User: The target is a DUF3795 domain-containing protein from an unclassified Desulfotomaculum: MNIAGDYDCSLVAPCGIFCGECPLFKANDNPEMLEDAKAKGYNISPCPGCRSIKGNCPVLETQCETFACANGHEVVFCFDCPDFPCVKLNPAADGADVLPHNIKVFNLCHIKQKGLEKFLEEAAHIKNRYYNGKIMIGKGPRID

The starting nanobody is: EVQLVESGGGLVQAGGSLRLSCVASGITIRTNSMAWYRQPPGNERDWVATIYQSLTLYADSVKGRFTVSRDNAKNTLYLQMNSLEPEDTATYYCWDRYDRIWGQGTLVTVSS

The two are predicted to dock like this:
């Protein structure tokens, strides 16, 4: 179901990642990316989002274990799992400057407290703060 | 006291439609994770559909035919079932995940 056409809630993965900012999802609106990849011999399809492909992410050899776990627990989001927060959501310094894996628990808590619509309205600011914010001890990451 | 009361079940011919209702009392369904499950005769309870705020999710077997919705003013969850098939015959249950309560169920029988 689409929310007024402005936000697609189904693009929020069970783990809290927003698929709308994924390069493979953005390829749906940029067909030249697919033509370039095909011409170079890559068999790449645009991704319609983790919920649509049931966690069978094109960059993985097997189903995403976090997606499979959420599905097995029959939860819409991991914050409803009795094991939340679990090791699959654990932050790690490795890759944190380029991958959004550390944002999962924050996003999940934001969704639970403020709702999906508010999260989607703020998702771009949350992502910007994650990648570009300056850490200030006691105050969290700041832009400016 | 939290209660979920389903209604709208009955006998319908294949290709027909039914709308199930689940009236909640003692809770507000507006922000809660609510779901429909069904239990076919002699089988386990299967997930059908979930609604969480504006997000709706469906089992593959019902996608495109069933629609879950809610009316916040009436505190009521709905399941609109179209293009019914004999395989849809089951007792349908409303589930409130947050309070961990089930409704009593409503029987849907789809004849060929």
């Amino acid at each position: 179901m689409n929310i007024a056409g402005d936000y697609d809630c189904s693009l929020v993965a069970p783990c809290g990642i927003f698929c709308g900012e994924c390069p493979l999802f953005k390829a749906n609106d940029n067909p030249e990316m697919l033509e370039d990849a095909k011409a170079k011999g890559y068999n790449i399809s645009p991704c319609p989002g983790c919920r649509s492909i049931k966690g069978n992410c094109p960059v993985l050899e097997t189903q995403c274990e976090t997606f499979a776990c959420a599905n097995g627990h029959e939860v819409v989001f991991c914050f409803d799992c009795p094991d939340f927060p679990c090791v699959k959501l654990n932050p790690a310094a490795d890759g944190a400057d380029v991958l959004p894996h550390n944002i999962k628990v924050f996003n999940l808590c934001h969704i639970k407290q403020k709702g999906l619509e508010k999260f989607l309205e703020e998702a771009a600011h949350i992502k910007n703060r994650y990648y570009n914010g300056k850490i200030m001890i006691g105050k969290g990451p700041r832009i400016d | 006291e939290v209660q979920l009361v389903e209604s709208g079940g009955g006998l319908v011919q294949a290709g027909g439609s039914l709308r199930l209702s689940c009236v909640a009392s003692g809770i507000t369904i507006r922000t809660n994770s609510m779901a429909w499950y069904r239990q076919p005769p002699g089988n386990e309870r299967d997930w059908v559909a979930t609604i969480y705020q504006s997000l709706t999710l469906y089992a593959d077997s019902v996608k495109g035919r069933f629609t879950v919705s809610r009316d916040n003013a009436k505190n009521t969850l709905y399941l609109q079932m179209n293009s019914l098939e004999p395989e849809d015959t089951a007792t349908y249950y409303c589930w409130d995940r947050y309070d961990r309560i089930w409704g009593q169920g409503t029987l849907v029988t789809v004849s060929s």

Where do they meet?

Reply: The site centers on the target's loop from Glu74 to Phe77, flanked by helical residues including Cys9, Ser10, Phe79, Asp80 and Leu116. Numbering is sequential along each chain. All structures and binding effects here are computed, not measured.

User: The binder's Tyr52, in CDR2, rests against the target's Phe77, Phe79 and Leu116. Verdict on Y52E?

Reply: Predicted to be strongly detrimental. No reliable binding mode emerges, probably because a charged carboxylate suits this hydrophobic patch poorly.

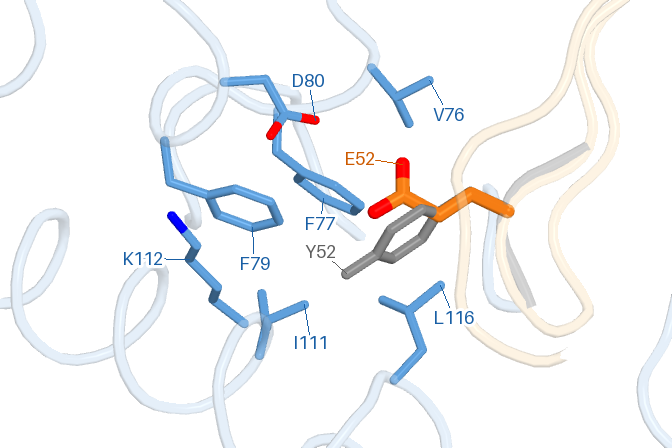
Y52E overlaid on the earlier complex near Phe77, Phe79 and Leu116, with the old side chain gray, the new orange and target residues blue. The close-ups each come from a single predicted structure, whose polar contacts are dashed; some don't hold up in repeat predictions, and the text doesn't count them.

User: In CDR3, Arg97 hydrogen-bonds to the backbone of the target's Asp80. Would R97F strengthen binding?

Reply: Yes, in the prediction, and it becomes the running best. Phe97 lies against Val75 and Asp80, suggesting that a ring fits here. Elsewhere, the binder's Ser33 gains a hydrogen bond to Asp80, and Trp47 and Thr50 engage Glu74, while Asp60 loses its salt bridge to the target's Lys54.

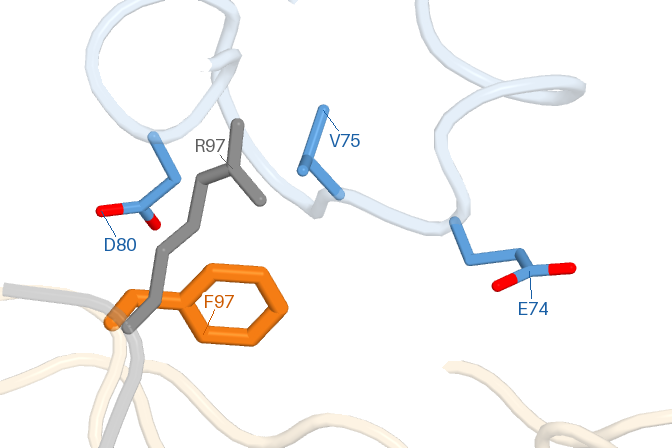
R97F near Glu74, Val75 and Asp80, with the old binder overlaid on the new complex.

User: Next come R30S, N32R, L57V and F97K. Arg30 and Asn32 in CDR1 have no stable target contacts, Leu57 in CDR2 touches Val75 and Val76, and Phe97 touches Val75 and Asp80. Does affinity improve?

Reply: Predicted affinity improves, and all four carry forward. Lys97 hydrogen-bonds to the backbone of His73 and Glu74. Val57 only grazes the target, Ser30 and Arg32 make no lasting contact, and Tyr52 loses touch with the target's Ile111. The new bonds may help, but no single mutation can be credited.

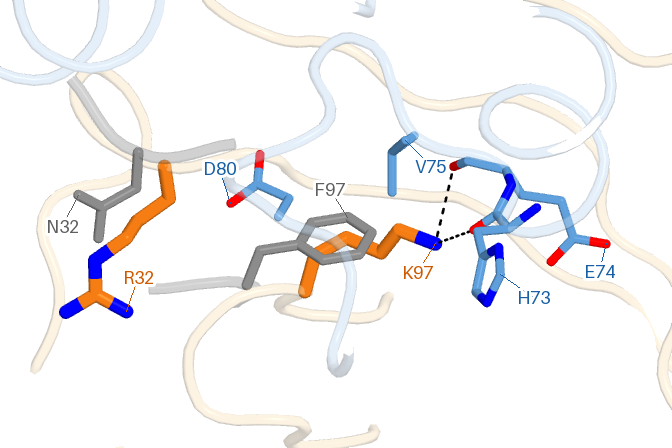
F97K and N32R, shown with the target's His73, Glu74, Val75 and Asp80.

User: Ser33 in CDR1 hydrogen-bonds to Asp80. Is the S33V variant a stronger or weaker candidate?

Reply: Much weaker, the model suggests, with no dependable placement on the target. Valine lacks the hydroxyl for that bond and would likely crowd the carboxylate.

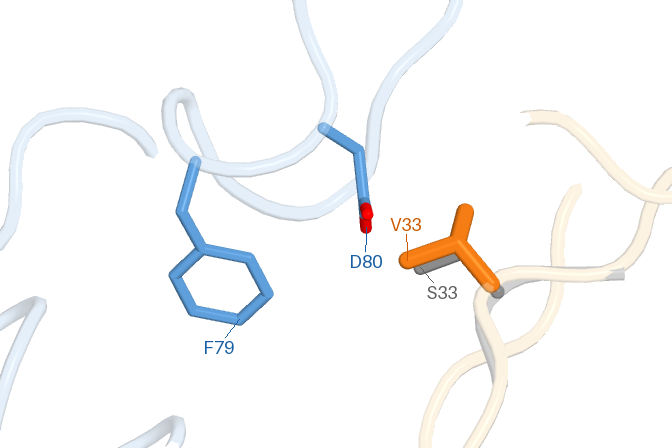
S33V overlaid on the earlier complex beside Phe79 and Asp80.

User: Verdict on S33H, T50I, Q53T and L55V together? Ser33 bonds to Asp80. In CDR2, Thr50 bonds to Glu74's backbone and touches Val76, Gln53 bonds to Leu116's backbone and touches Gly115, and Leu55 nestles among Cys9, Ser10, Val76, Phe77 and Leu116.

Reply: Heavily detrimental, as computed, leaving no credible complex. Three hydrogen-bonding residues and a well-packed leucine change at once, so the cause cannot be singled out.

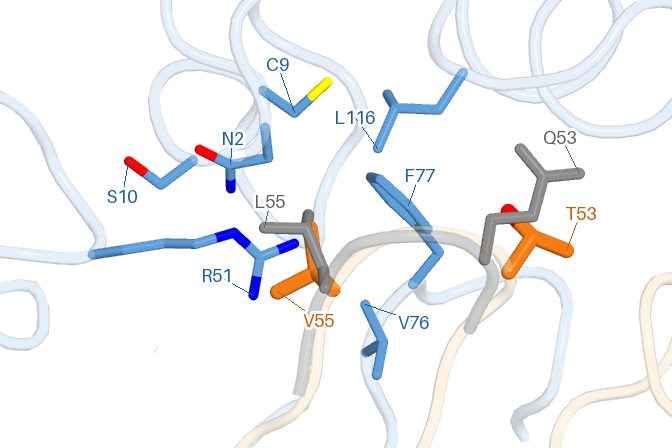
L55V and Q53T overlaid on the earlier complex near Cys9, Ser10, Phe77 and Leu116.

User: If the binder carried only L55A, changing that same leucine, would binding get stronger?

Reply: No, it is predicted to weaken greatly. Ala55 just brushes Cys9, Val76 and Leu116, and Lys97 loses its bond to His73. A methyl group seems too small to fill the pocket.

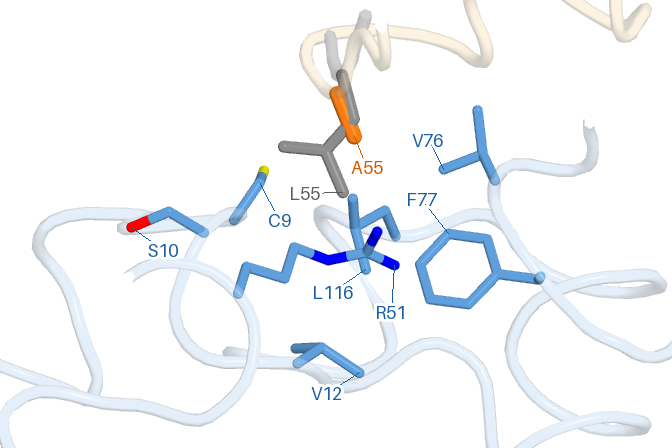
L55A among Cys9, Ser10, Val76, Phe77 and Leu116.

User: Do S33A, T50I, I51Y and Y52F improve affinity? Ser33 and Thr50 make the bonds already described, Ile51 skims Val76, and Tyr52 sits on Val76, Phe77 and Phe79.

Reply: No, predicted affinity drops sharply, and the binder finds no convincing fit. Losing the Ser33 hydroxyl could contribute, as with S33V, but this variant cannot show whether phenylalanine alone is tolerated at 52.

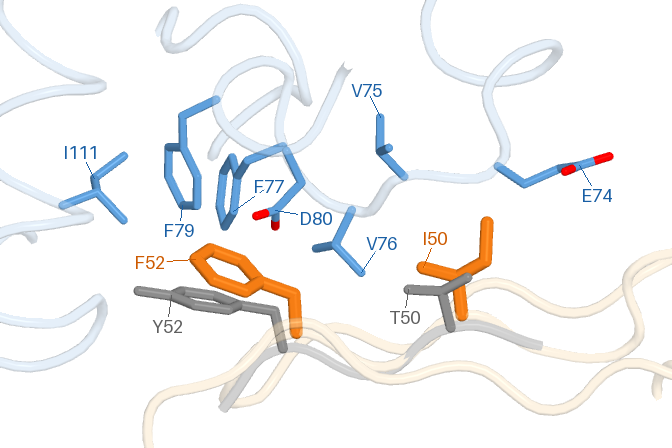
Y52F and T50I overlaid on the earlier complex near Glu74, Val76, Phe77 and Phe79.

User: Ser54 in CDR2 lightly touches Cys9 and Leu116, and Tyr98 in CDR3 lightly touches Lys112. Is a variant with S54N and Y98T stronger or weaker?

Reply: Stronger, by the prediction, making it the running best. Asn54 grazes Cys9 and Thr98 grazes Asp80. Such faint contacts do not explain the gain.

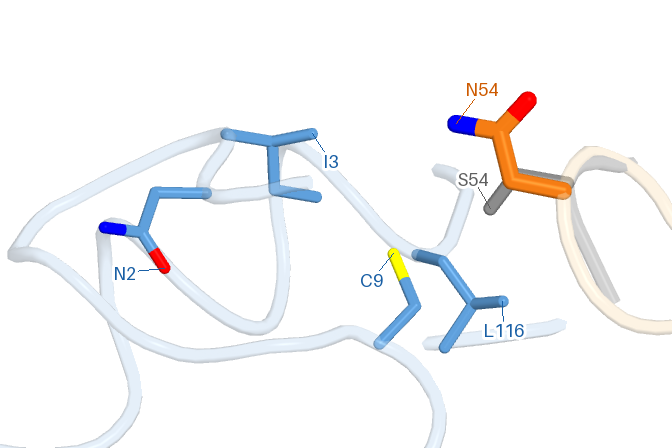
S54N near Asn2, Ile3, Cys9 and Leu116.

User: Ile51 in CDR2 makes only glancing contact with Val76. Verdict on I51P?

Reply: Severely detrimental in the model, which yields no trustworthy complex. Proline removes a backbone NH and may distort the strand carrying Thr50 and Tyr52.

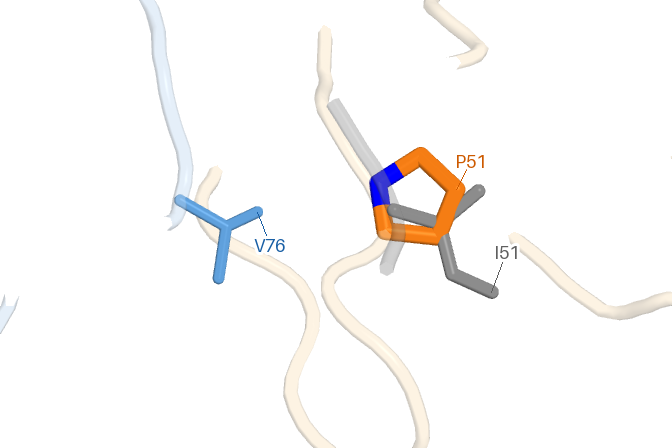
I51P overlaid on the earlier complex beside Val76.

User: Arg100 in CDR3 leans on the target's Pro82. Would R100K strengthen binding?

Reply: No, predicted binding stays about the same, so Arg100 remains. Lys100 holds no stable contact, suggesting that the Pro82 contact matters little.

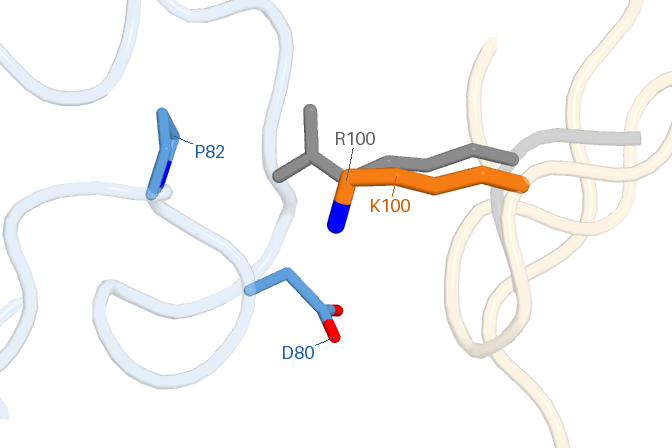
R100K near Asp80 and Pro82.

User: In the running best, Lys97 lies against Glu74 and Val75. Does K97Y improve affinity?

Reply: Yes, computed affinity improves, and Tyr97 is kept. It hydrogen-bonds to Glu74's backbone and rests on Val75 and Asp80. It plausibly combines the ring packing seen with phenylalanine and a polar bond like those lysine can make.

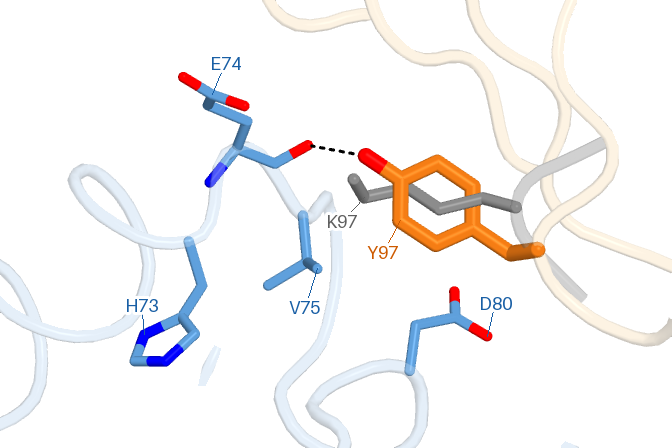
K97Y beside His73, Glu74, Val75 and Asp80.

User: Consider S33L, T50L, V57F and Y97G. Ser33 bonds to Asp80, Thr50 and Tyr97 bond to Glu74's backbone, and Val57 now sits against Val76. Stronger or weaker?

Reply: Far weaker, as predicted, with no settled binding mode. Three hydrogen-bonding side chains disappear and bulk is added near Val76, and any of these changes could be responsible.

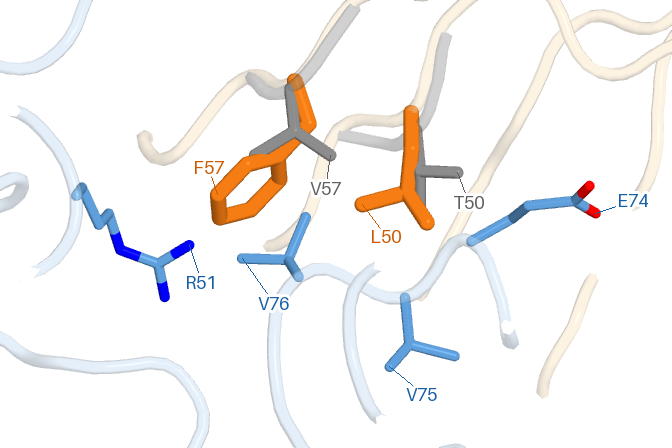
V57F and T50L overlaid on the earlier complex near Glu74, Val75 and Val76.

User: Verdict on S33R, L55P, Y97P and R100A? Ser33 and Tyr97 hold those same bonds, Leu55 fills its pocket, now also touching the target's Arg51, and Arg100 has no stable contact here.

Reply: Expected to be very detrimental, with no reliable complex. The prolines may strain both loops while removing useful side chains, and arginine may be too large at 33, though these effects cannot be separated.

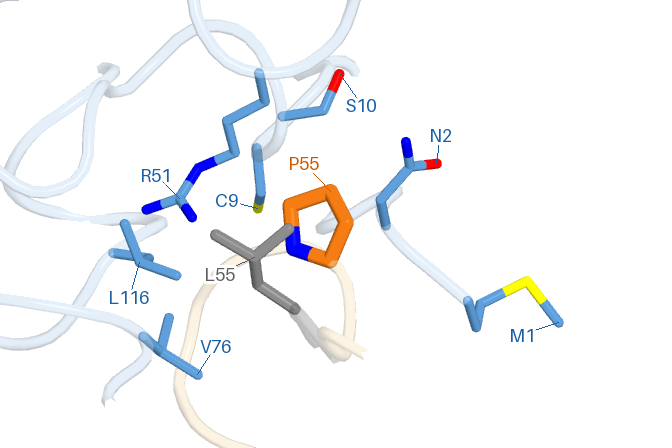
L55P overlaid on the earlier complex near Cys9, Ser10, Arg51, Val76 and Leu116.

User: Would S33N, M34L, N54S and V57N strengthen binding? Ser33 bonds to Asp80, Met34 has no lasting contact, and Val57 touches Val76. Asn54 now bonds to the backbone of the target's Ile3 and contacts Ile3 and Ala4.

Reply: No, the model expects much weaker binding and cannot place the binder with confidence. Ser33 is again replaced, but shortening Asn54 or putting a polar amide against Val76 might also hurt.

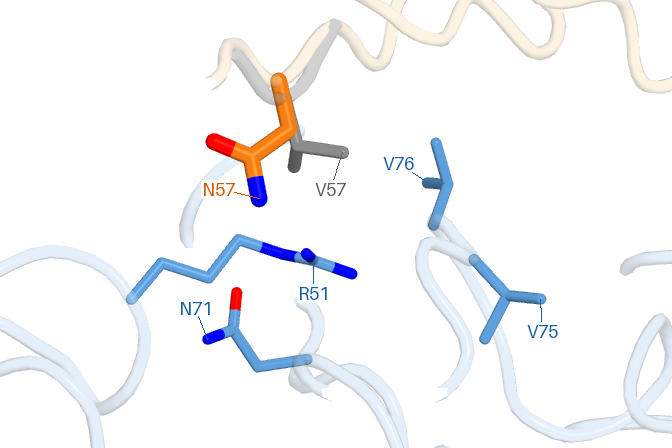
V57N overlaid on the earlier complex near Arg51, Val75 and Val76.

User: Tyr52 now contacts Val76, Phe77, Phe79, Ile111 and Leu116, and bonds to Ile111's backbone. Does Y52Q improve affinity?

Reply: No, predicted affinity falls steeply, and no convincing complex forms. Neutral glutamine fares poorly just as glutamate does, which points to the missing ring rather than charge alone.

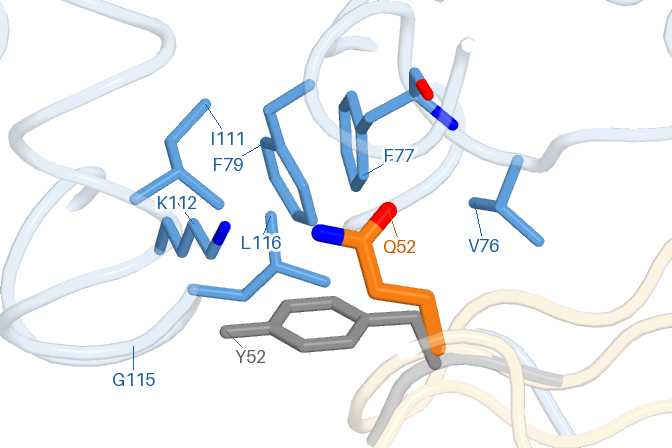
Y52Q overlaid on the earlier complex near Phe77, Phe79, Ile111 and Leu116.

User: Which design is best overall?

Reply: The one carrying R30S, N32R, S54N, L57V, R97Y and Y98T. It has a confidently modelled interface and is predicted to bind far better than the start.

Its sequence is: EVQLVESGGGLVQAGGSLRLSCVASGITISTRSMAWYRQPPGNERDWVATIYQNLTVYADSVKGRFTVSRDNAKNTLYLQMNSLEPEDTATYYCWDYTDRIWGQGTLVTVSS

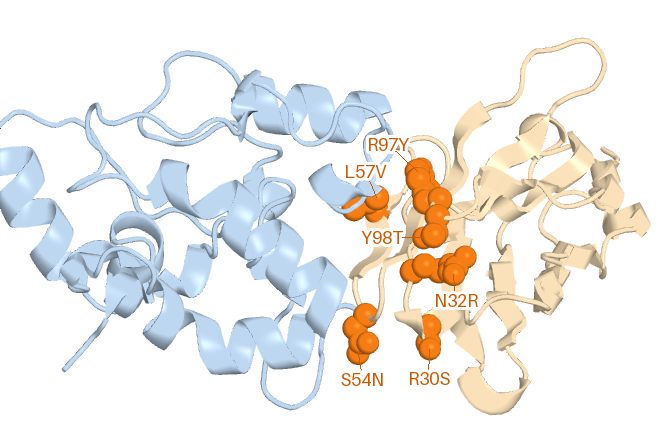
The whole final complex, with the target pale blue, the binder pale orange and side chains that differ from the start as orange spheres.

User: What does this target want from a binder?

Reply: The predictions favor a hydrophobic CDR2 core, with the binder's Tyr52 on the target's Phe77 and Phe79, and Leu55 filling the pocket by Cys9, Val76 and Leu116. Beside it, they favor a small hydroxyl at 33 for Asp80, and a ring at 97, with tyrosine also reaching Glu74's backbone.

The binder's Thr50, Gln53 and Asn54 add hydrogen bonds to the target backbone, Val57 covers Val76, and framework residues Tyr37 and Trp47 hold Glu74, although none is varied alone. Position 100 accepts lysine as well as arginine.

The predictions argue against glutamate or glutamine at 52, alanine at 55 and proline at 51. Every variant replacing Ser33 also fares much worse, though only valine is tried there in isolation.